The target was the SiaC family regulatory phosphoprotein domain-containing protein.

Target sequence: MEDLHIEPTKNTPLIEFFASGKLVMAGSAHAENSKEFFDPIIEWIVELEADEVDFDLIIEYINTSSAKKLLELLHKLGSNEKINKLRVKWFYEEWDEDGLETGQALGYSLPKIKFEFVKYEKKK

Starting binder sequence: SEERKERADAAFEILTKFFDKFFERQLKEIREMKDPEERERLEEELEREQEELYEFIRELKEEQQ

Folding the sequences together gives this model.
């Protein structure tokens, strides 16, 4: 399988998913058609064959429909039986209580995934 | 087993309450719009999205039990 790369836009995050299991999603997720953006990415996740997966999530803003798709994506990732070690790092800004709450809510619903919450300070 | 069930219920309740905040915020913005036809259309869309999300959350909860 090939690596998945999608350039960020104002409304969609950067996707940098390597077949080796190094995954990054960064930016804002509020596309008008979240299903169209996320479904191909979810299909990629279902087919991923990596022993260890490290997934960094740096979400600056997320709307309802994208949050639903992210939950579905993470659920599929946690249900992928080809992965033996799965860790998700949820990055949040120190003063962004909504960002932290989002990661906590998603993580509580997905007990098969080890969520780590990483506080960062705004750069610039 | 009873403890696991209670913990799973609590976790999905937290998830549901989190999305309730999103829906309430969006509904408030829609209800402040001036155009009644657009307001009604957007309220109906939001209700469908909410129903689909809660159905998905329910399916996740059942799958993990």

All structures and binding changes described here are computational predictions rather than experimental observations.

## Step 1: F18L/R48D

F18L/R48D was predicted to bind far better than the starting design and became the template. In the binder's first helix, Leu18 kept the contacts Phe18 had made with target Thr102 and Ala105. Position 48, in the second helix, had no stable contact before or after. Binder Leu15 now also reached target Leu106, and binder Phe19 reached target Lys68. The smaller leucine may have let the helix settle closer, although neither mutation was tested alone.

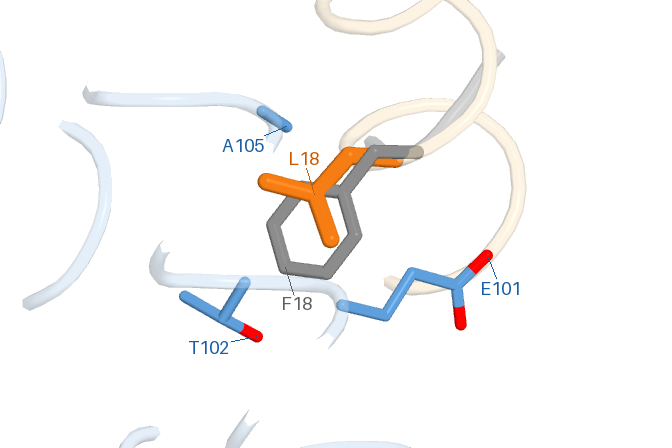
F18L near target Glu101, Thr102 and Ala105, with the old side chain in gray, the new one in orange and target residues in blue. Throughout, dashed lines are the polar contacts of just the one model drawn; the description keeps to bonds found in a majority of the models.

## Step 2: L18I/F22W/Q26M

L18I/F22W/Q26M greatly underperformed the template in silico. No reliable bound arrangement emerged, so the new contacts could not be assessed. In the template, binder Leu18 lay against target Thr102 and Ala105, Phe22 covered target Ile62, Thr64 and Ala67, and Gln26 hydrogen-bonded to Thr64. Added branching, added bulk and the loss of an amide were all possible causes.

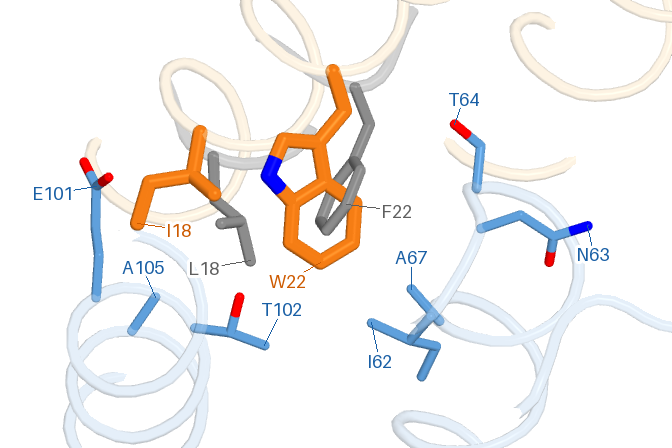
F22W and L18I with target Ile62, Asn63, Thr64, Ala67, Glu101, Thr102 and Ala105.

## Step 3: E52Q/L60T

E52Q/L60T was predicted to be deleterious. In the second helix, neutralizing binder Glu52 reduced a salt bridge with target Lys68 to a glancing contact. Binder Thr60 still touched target His75 but, unlike the longer leucine, missed Leu71. Either loss could have explained the result, which new contacts with target Tyr108 did not offset.

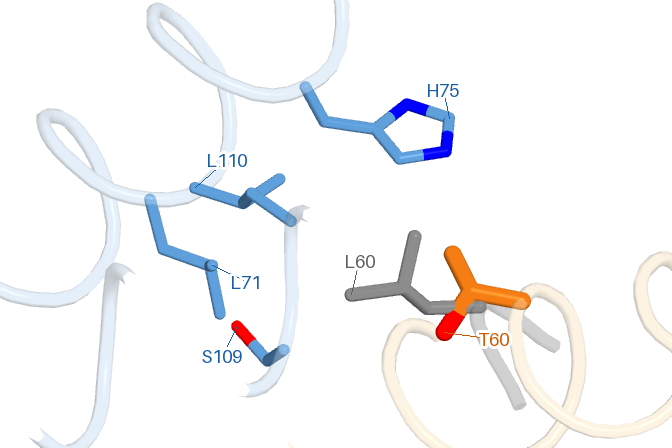
L60T with target Leu71, His75, Ser109 and Leu110.

## Step 4: F22H/Q26M

The F22H/Q26M variant ranked far worse than the template. Binder His22 hydrogen-bonded to target Thr64 but gave up the phenylalanine's packing against Ile62 and Ala67. Binder Met26 rested on Thr64 without the hydrogen bond that glutamine had supplied. The pair put a polar ring on a nonpolar patch and a nonpolar chain beside a hydroxyl group, plausibly a poor exchange at both sites.

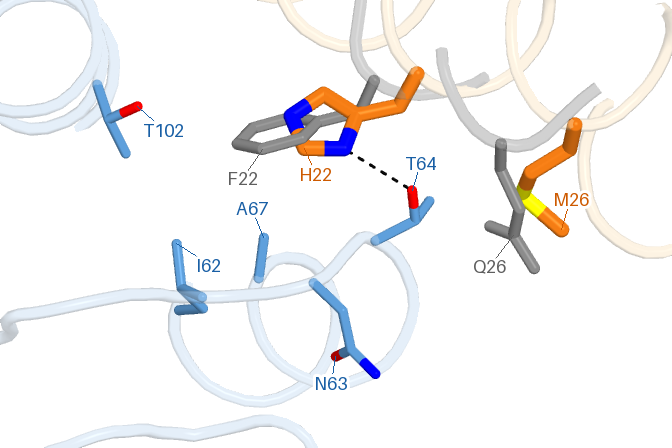
F22H and Q26M with target Ile62, Asn63, Thr64, Ala67 and Thr102.

## Step 5: L15A/L18F/R25K

L15A/L18F/R25K was predicted to bind worse. Binder Leu15 had spanned target Leu71, Ala105, Leu106 and Ser109, whereas alanine reached only Tyr108 and Ser109. The restored Phe18 left target Thr102 and spread over Glu101, Gln104, Ala105 and Tyr108. Binder Lys25 kept the salt bridge to target Asp98 and added one to Glu101. Lost hydrophobic packing at position 15 probably contributed to the decline.

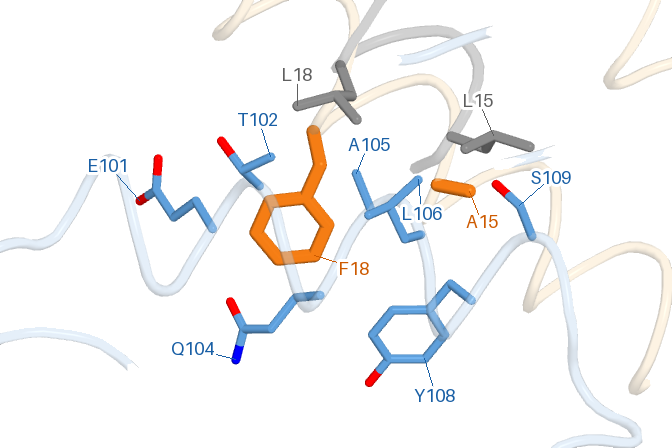
L15A and L18F with target Glu101, Thr102, Gln104, Ala105, Leu106, Tyr108 and Ser109.

## Step 6: L18Q/F22W

For L18Q/F22W, the predicted effect was strongly deleterious. Binder Gln18 retained target Ala105 but lost Thr102, which the bulky Trp22 now touched. Trp22 also kept target Ile62 and Ala67, but lost both the packing and the backbone hydrogen bond to Thr64. Binder Phe23 left Thr64 too, suggesting that the large ring, the polar glutamine or both had shifted the helix.

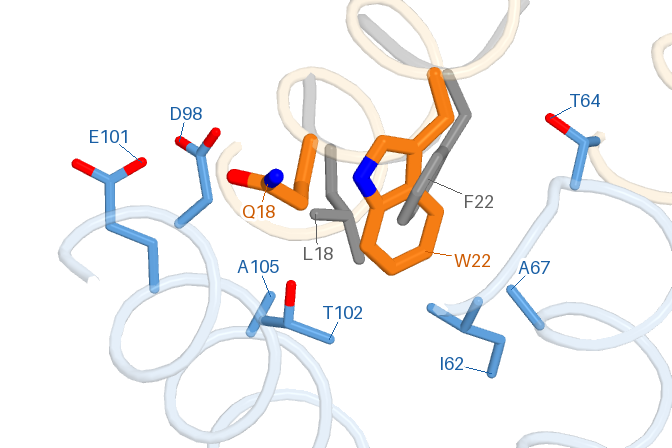
F22W and L18Q with target Ile62, Thr64, Ala67, Asp98, Glu101, Thr102 and Ala105.

## Step 7: F19W/L53F

F19W/L53F underperformed in silico. Binder Trp19 kept target Ala67 and Lys68 and extended to Leu71 and Leu106, while Phe53 lay against Lys68 as leucine had. However, binder Leu15 lost target Leu106, and binder Glu52 lost its salt bridge to Lys68. The larger rings appeared to displace their neighbors' interactions rather than simply add to them.

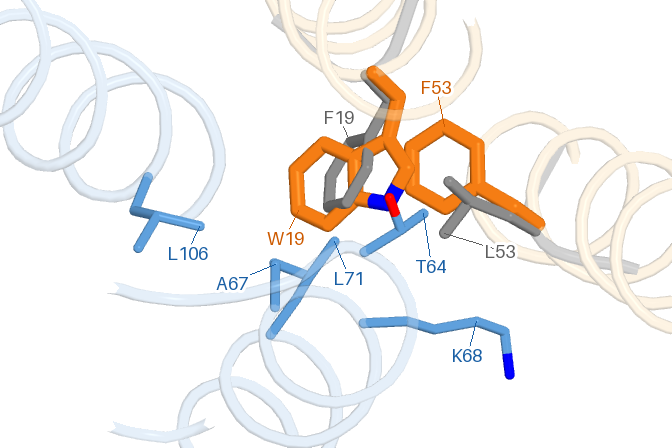
F19W and L53F with target Thr64, Ala67, Lys68, Leu71 and Leu106.

## Step 8: A11E/L18N/F23Y

Binding was predicted to be far worse with A11E/L18N/F23Y. Binder Glu11 still met target Tyr108, and Asn18 still met target Thr102 and Ala105, but polar groups now occupied sites previously held by nonpolar side chains. The cost of stripping water from them may have been responsible. In addition, binder Tyr23 only grazed target Thr64, where phenylalanine had packed, and binder Arg25 lost its salt bridge to target Asp98.

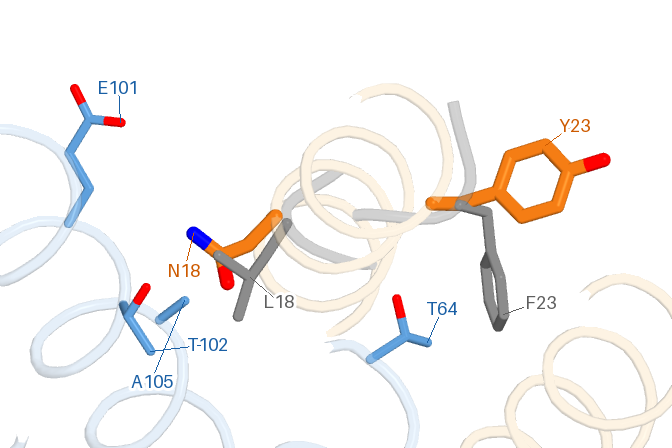
L18N and F23Y with target Thr64, Glu101, Thr102 and Ala105.

## Step 9: F22L/Q64L

F22L/Q64L was predicted to be neutral, and the template was retained. Binder Leu22 preserved the backbone hydrogen bond to target Thr64 but none of the ring's packing. Near the binder's C-terminus, Leu64 stayed against target Pro111 but could not replace glutamine's hydrogen bond to the Ser109 backbone. New contacts from binder Arg7 and Ala10 to target Tyr108 may have balanced these losses.

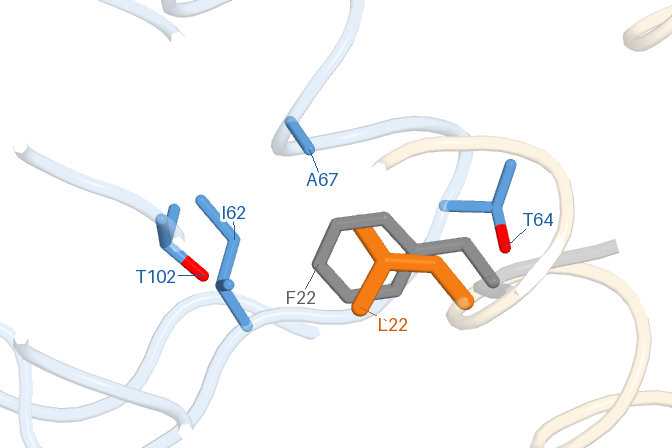
F22L with target Ile62, Thr64, Ala67 and Thr102.

## Step 10: L15F/F22S/L60Y

L15F/F22S/L60Y ranked far below the template. The complex could not be modelled with confidence, leaving the cause unresolved. Binder Leu15 and Leu60, which had both touched target Leu71, were replaced by larger rings that may not have fitted. Serine at position 22 was also presumably too small and polar to cover target Ile62 and Ala67.

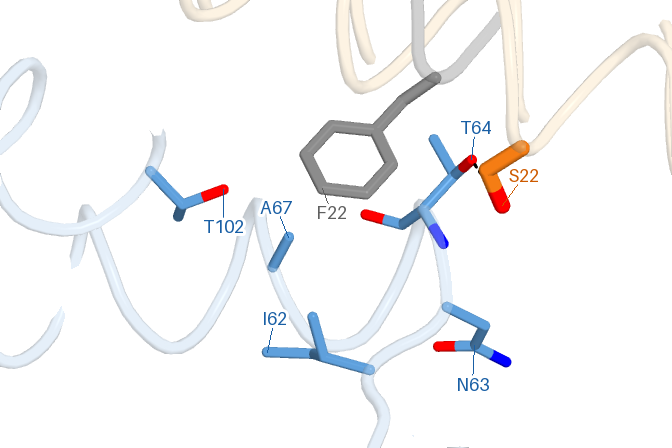
F22S with target Ile62, Asn63, Thr64, Ala67 and Thr102.

## Step 11: A10R/F22L/E49Q

A10R/F22L/E49Q outperformed the template in silico and replaced it. Binder Arg10 lay against target Tyr108, which alanine had not stably reached, and binder Arg7 joined it there. Leu22 packed only against target Thr64, while binder Arg25 gained contact with target Tyr61. Gln49 touched target Ser65 as glutamate had. Because F22L had also appeared in the neutral step 9, arginine's long side chain against the tyrosine ring was a plausible contributor, but its effect was not isolated.

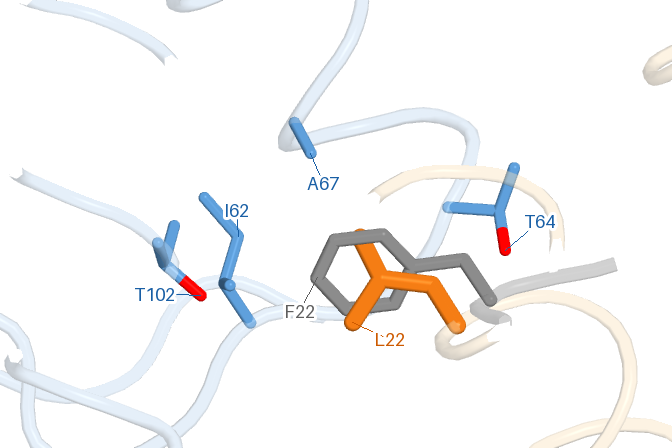
F22L with target Ile62, Thr64, Ala67 and Thr102.

## Step 12: L22M/Q50K

L22M/Q50K was predicted to bind worse than the new template. Binder Met22 added target Ala67 to its contact with Thr64, and Lys50 lost glutamine's marginal contact with Thr64. Binder Arg25 moved from target Tyr61 and the Ile62 backbone to Asp98, and binder Gln26 lost its hydrogen bond to the Thr64 backbone. The weakened hold on this target loop and the adjoining helix end may have outweighed the extra packing.

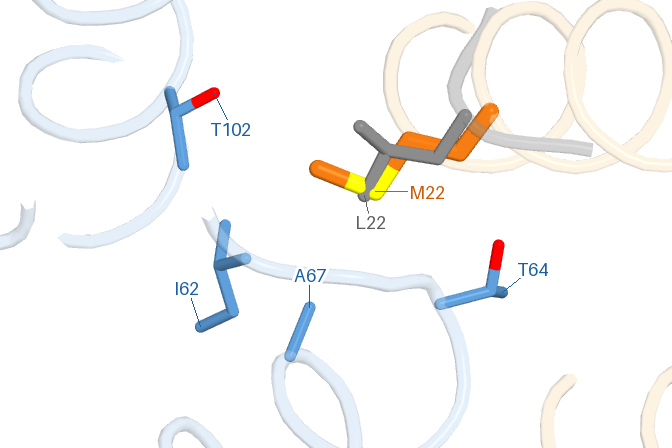
L22M with target Ile62, Thr64, Ala67 and Thr102.

## Step 13: A11L/L60P

A11L/L60P was predicted to be highly deleterious. Binder Leu11 kept alanine's contacts with target Tyr108 and Ser109, but Pro60 lost both target Leu71 and His75. Further along the helix, hydrogen bonds from binder Glu63 to target His75 and from binder Gln64 to the target Ser109 backbone disappeared. Proline lacks the amide hydrogen that a helix requires, so it probably distorted the binder's C-terminal end.

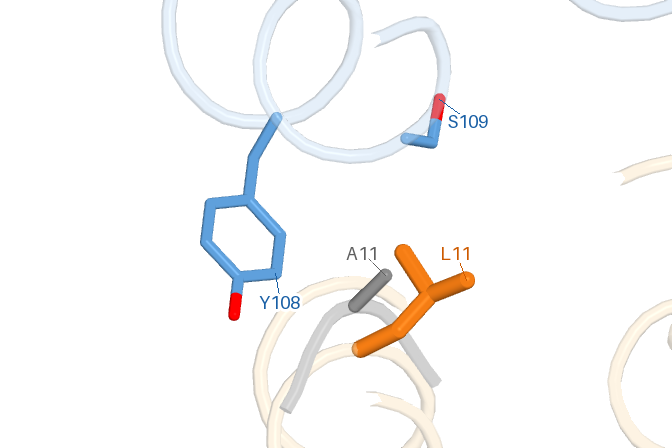
A11L with target Tyr108 and Ser109.

## Step 14: L53T/E55G

The L53T/E55G variant ranked better and was carried forward as the template. Binder Thr53 touched target Lys68 as leucine had, and position 55 made no lasting contact in either form. In the first helix, binder Leu15 regained target Ala105 and Leu106, and Phe12 regained target Ser109, while Arg7 and Arg10 left target Tyr108. This suggested a resettling of the binder, since contacts at the mutated positions did not explain the gain.

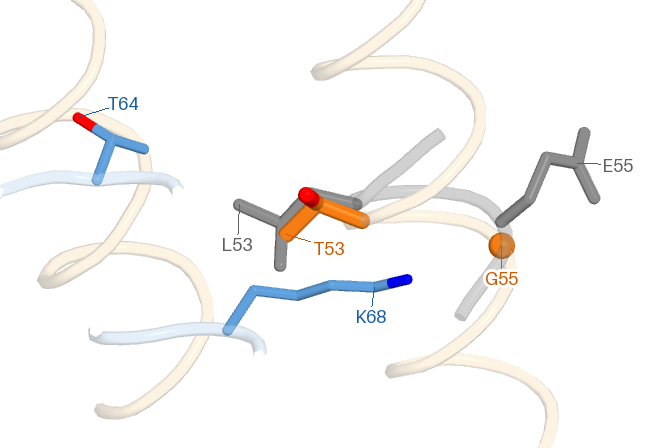
L53T and E55G with target Thr64 and Lys68.

## Step 15: F19R/T53V

F19R/T53V underperformed by a wide margin in silico. Binder Phe19 had packed against target Thr64, Ala67 and Lys68, whereas Arg19 found no stable partner. Val53 preserved the Lys68 contact, but binder Leu22 lost its backbone hydrogen bond to target Thr64. Replacing a central aromatic ring with a positive charge near the target's lysine seemed the likelier cause.

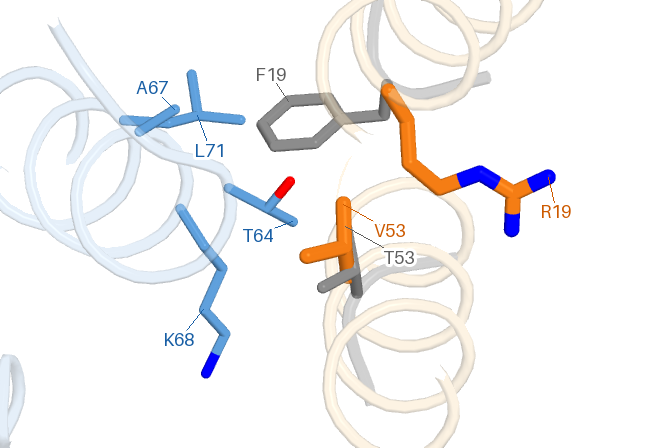
F19R and T53V with target Thr64, Ala67, Lys68 and Leu71.

## Step 16: A11I/D20N/E52D

A11I/D20N/E52D ranked about level with the template and was not adopted. Binder Ile11 added target Ser109 to alanine's contact with Tyr108. Position 20 still had no consistent contact, and Asp52 only brushed target Lys68, as glutamate had. Gains elsewhere, including binder Phe19 against target Leu71, may have been cancelled by binder Leu15 losing target Ala105 and Leu106.

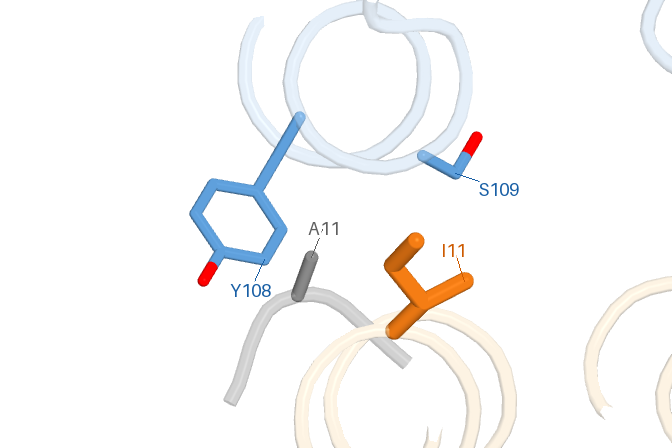
A11I with target Tyr108 and Ser109.

## Final design and target preferences

The best design came from step 14 and carried A10R/F18L/F22L/R48D/E49Q/L53T/E55G. It was predicted to bind far better than the starting design, with a confidently modelled interface.

Final binder sequence: SEERKERADRAFEILTKLFDKLFERQLKEIREMKDPEERERLEEELEDQQEETYGFIRELKEEQQ

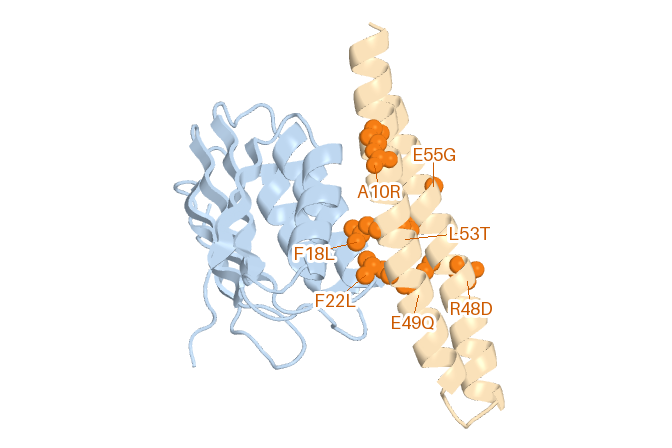
The whole final complex, with the target in pale blue, the binder in pale orange and side chains that differ from the start as orange spheres.

Because mutations were always combined, preferences at single positions remained inferences. The predictions favored a hydrophobic face on the binder's first helix: Leu15 against target Leu71, Ala105, Leu106 and Ser109; Leu18 against Thr102 and Ala105; Phe19 against Thr64, Ala67 and Lys68; and leucine or phenylalanine at 22, with Phe23, at Thr64. Binder Ala11 and Ile14 met target Tyr108, and position 11 appeared to tolerate isoleucine. On the second helix, binder Phe56 and Leu60 covered target Leu71 and its neighbors, while position 53 accepted leucine or threonine beside Lys68.

The favored design surrounded this core with polar contacts. Binder Lys21 paired with target Asp98 and Glu101, Arg25 with Tyr61 and the Ile62 backbone, Gln26 with Thr64, Glu63 with His75, and Gln64 with the Ser109 backbone.

The predictions disfavored designs with polar side chains at binder positions 18, 19 or 22, tryptophan at 19 or 22, methionine at 26, or a replacement for leucine at 15 or 60, particularly a helix-breaking proline at 60. Overall, they favored moderately sized hydrophobic side chains that left neighboring contacts intact.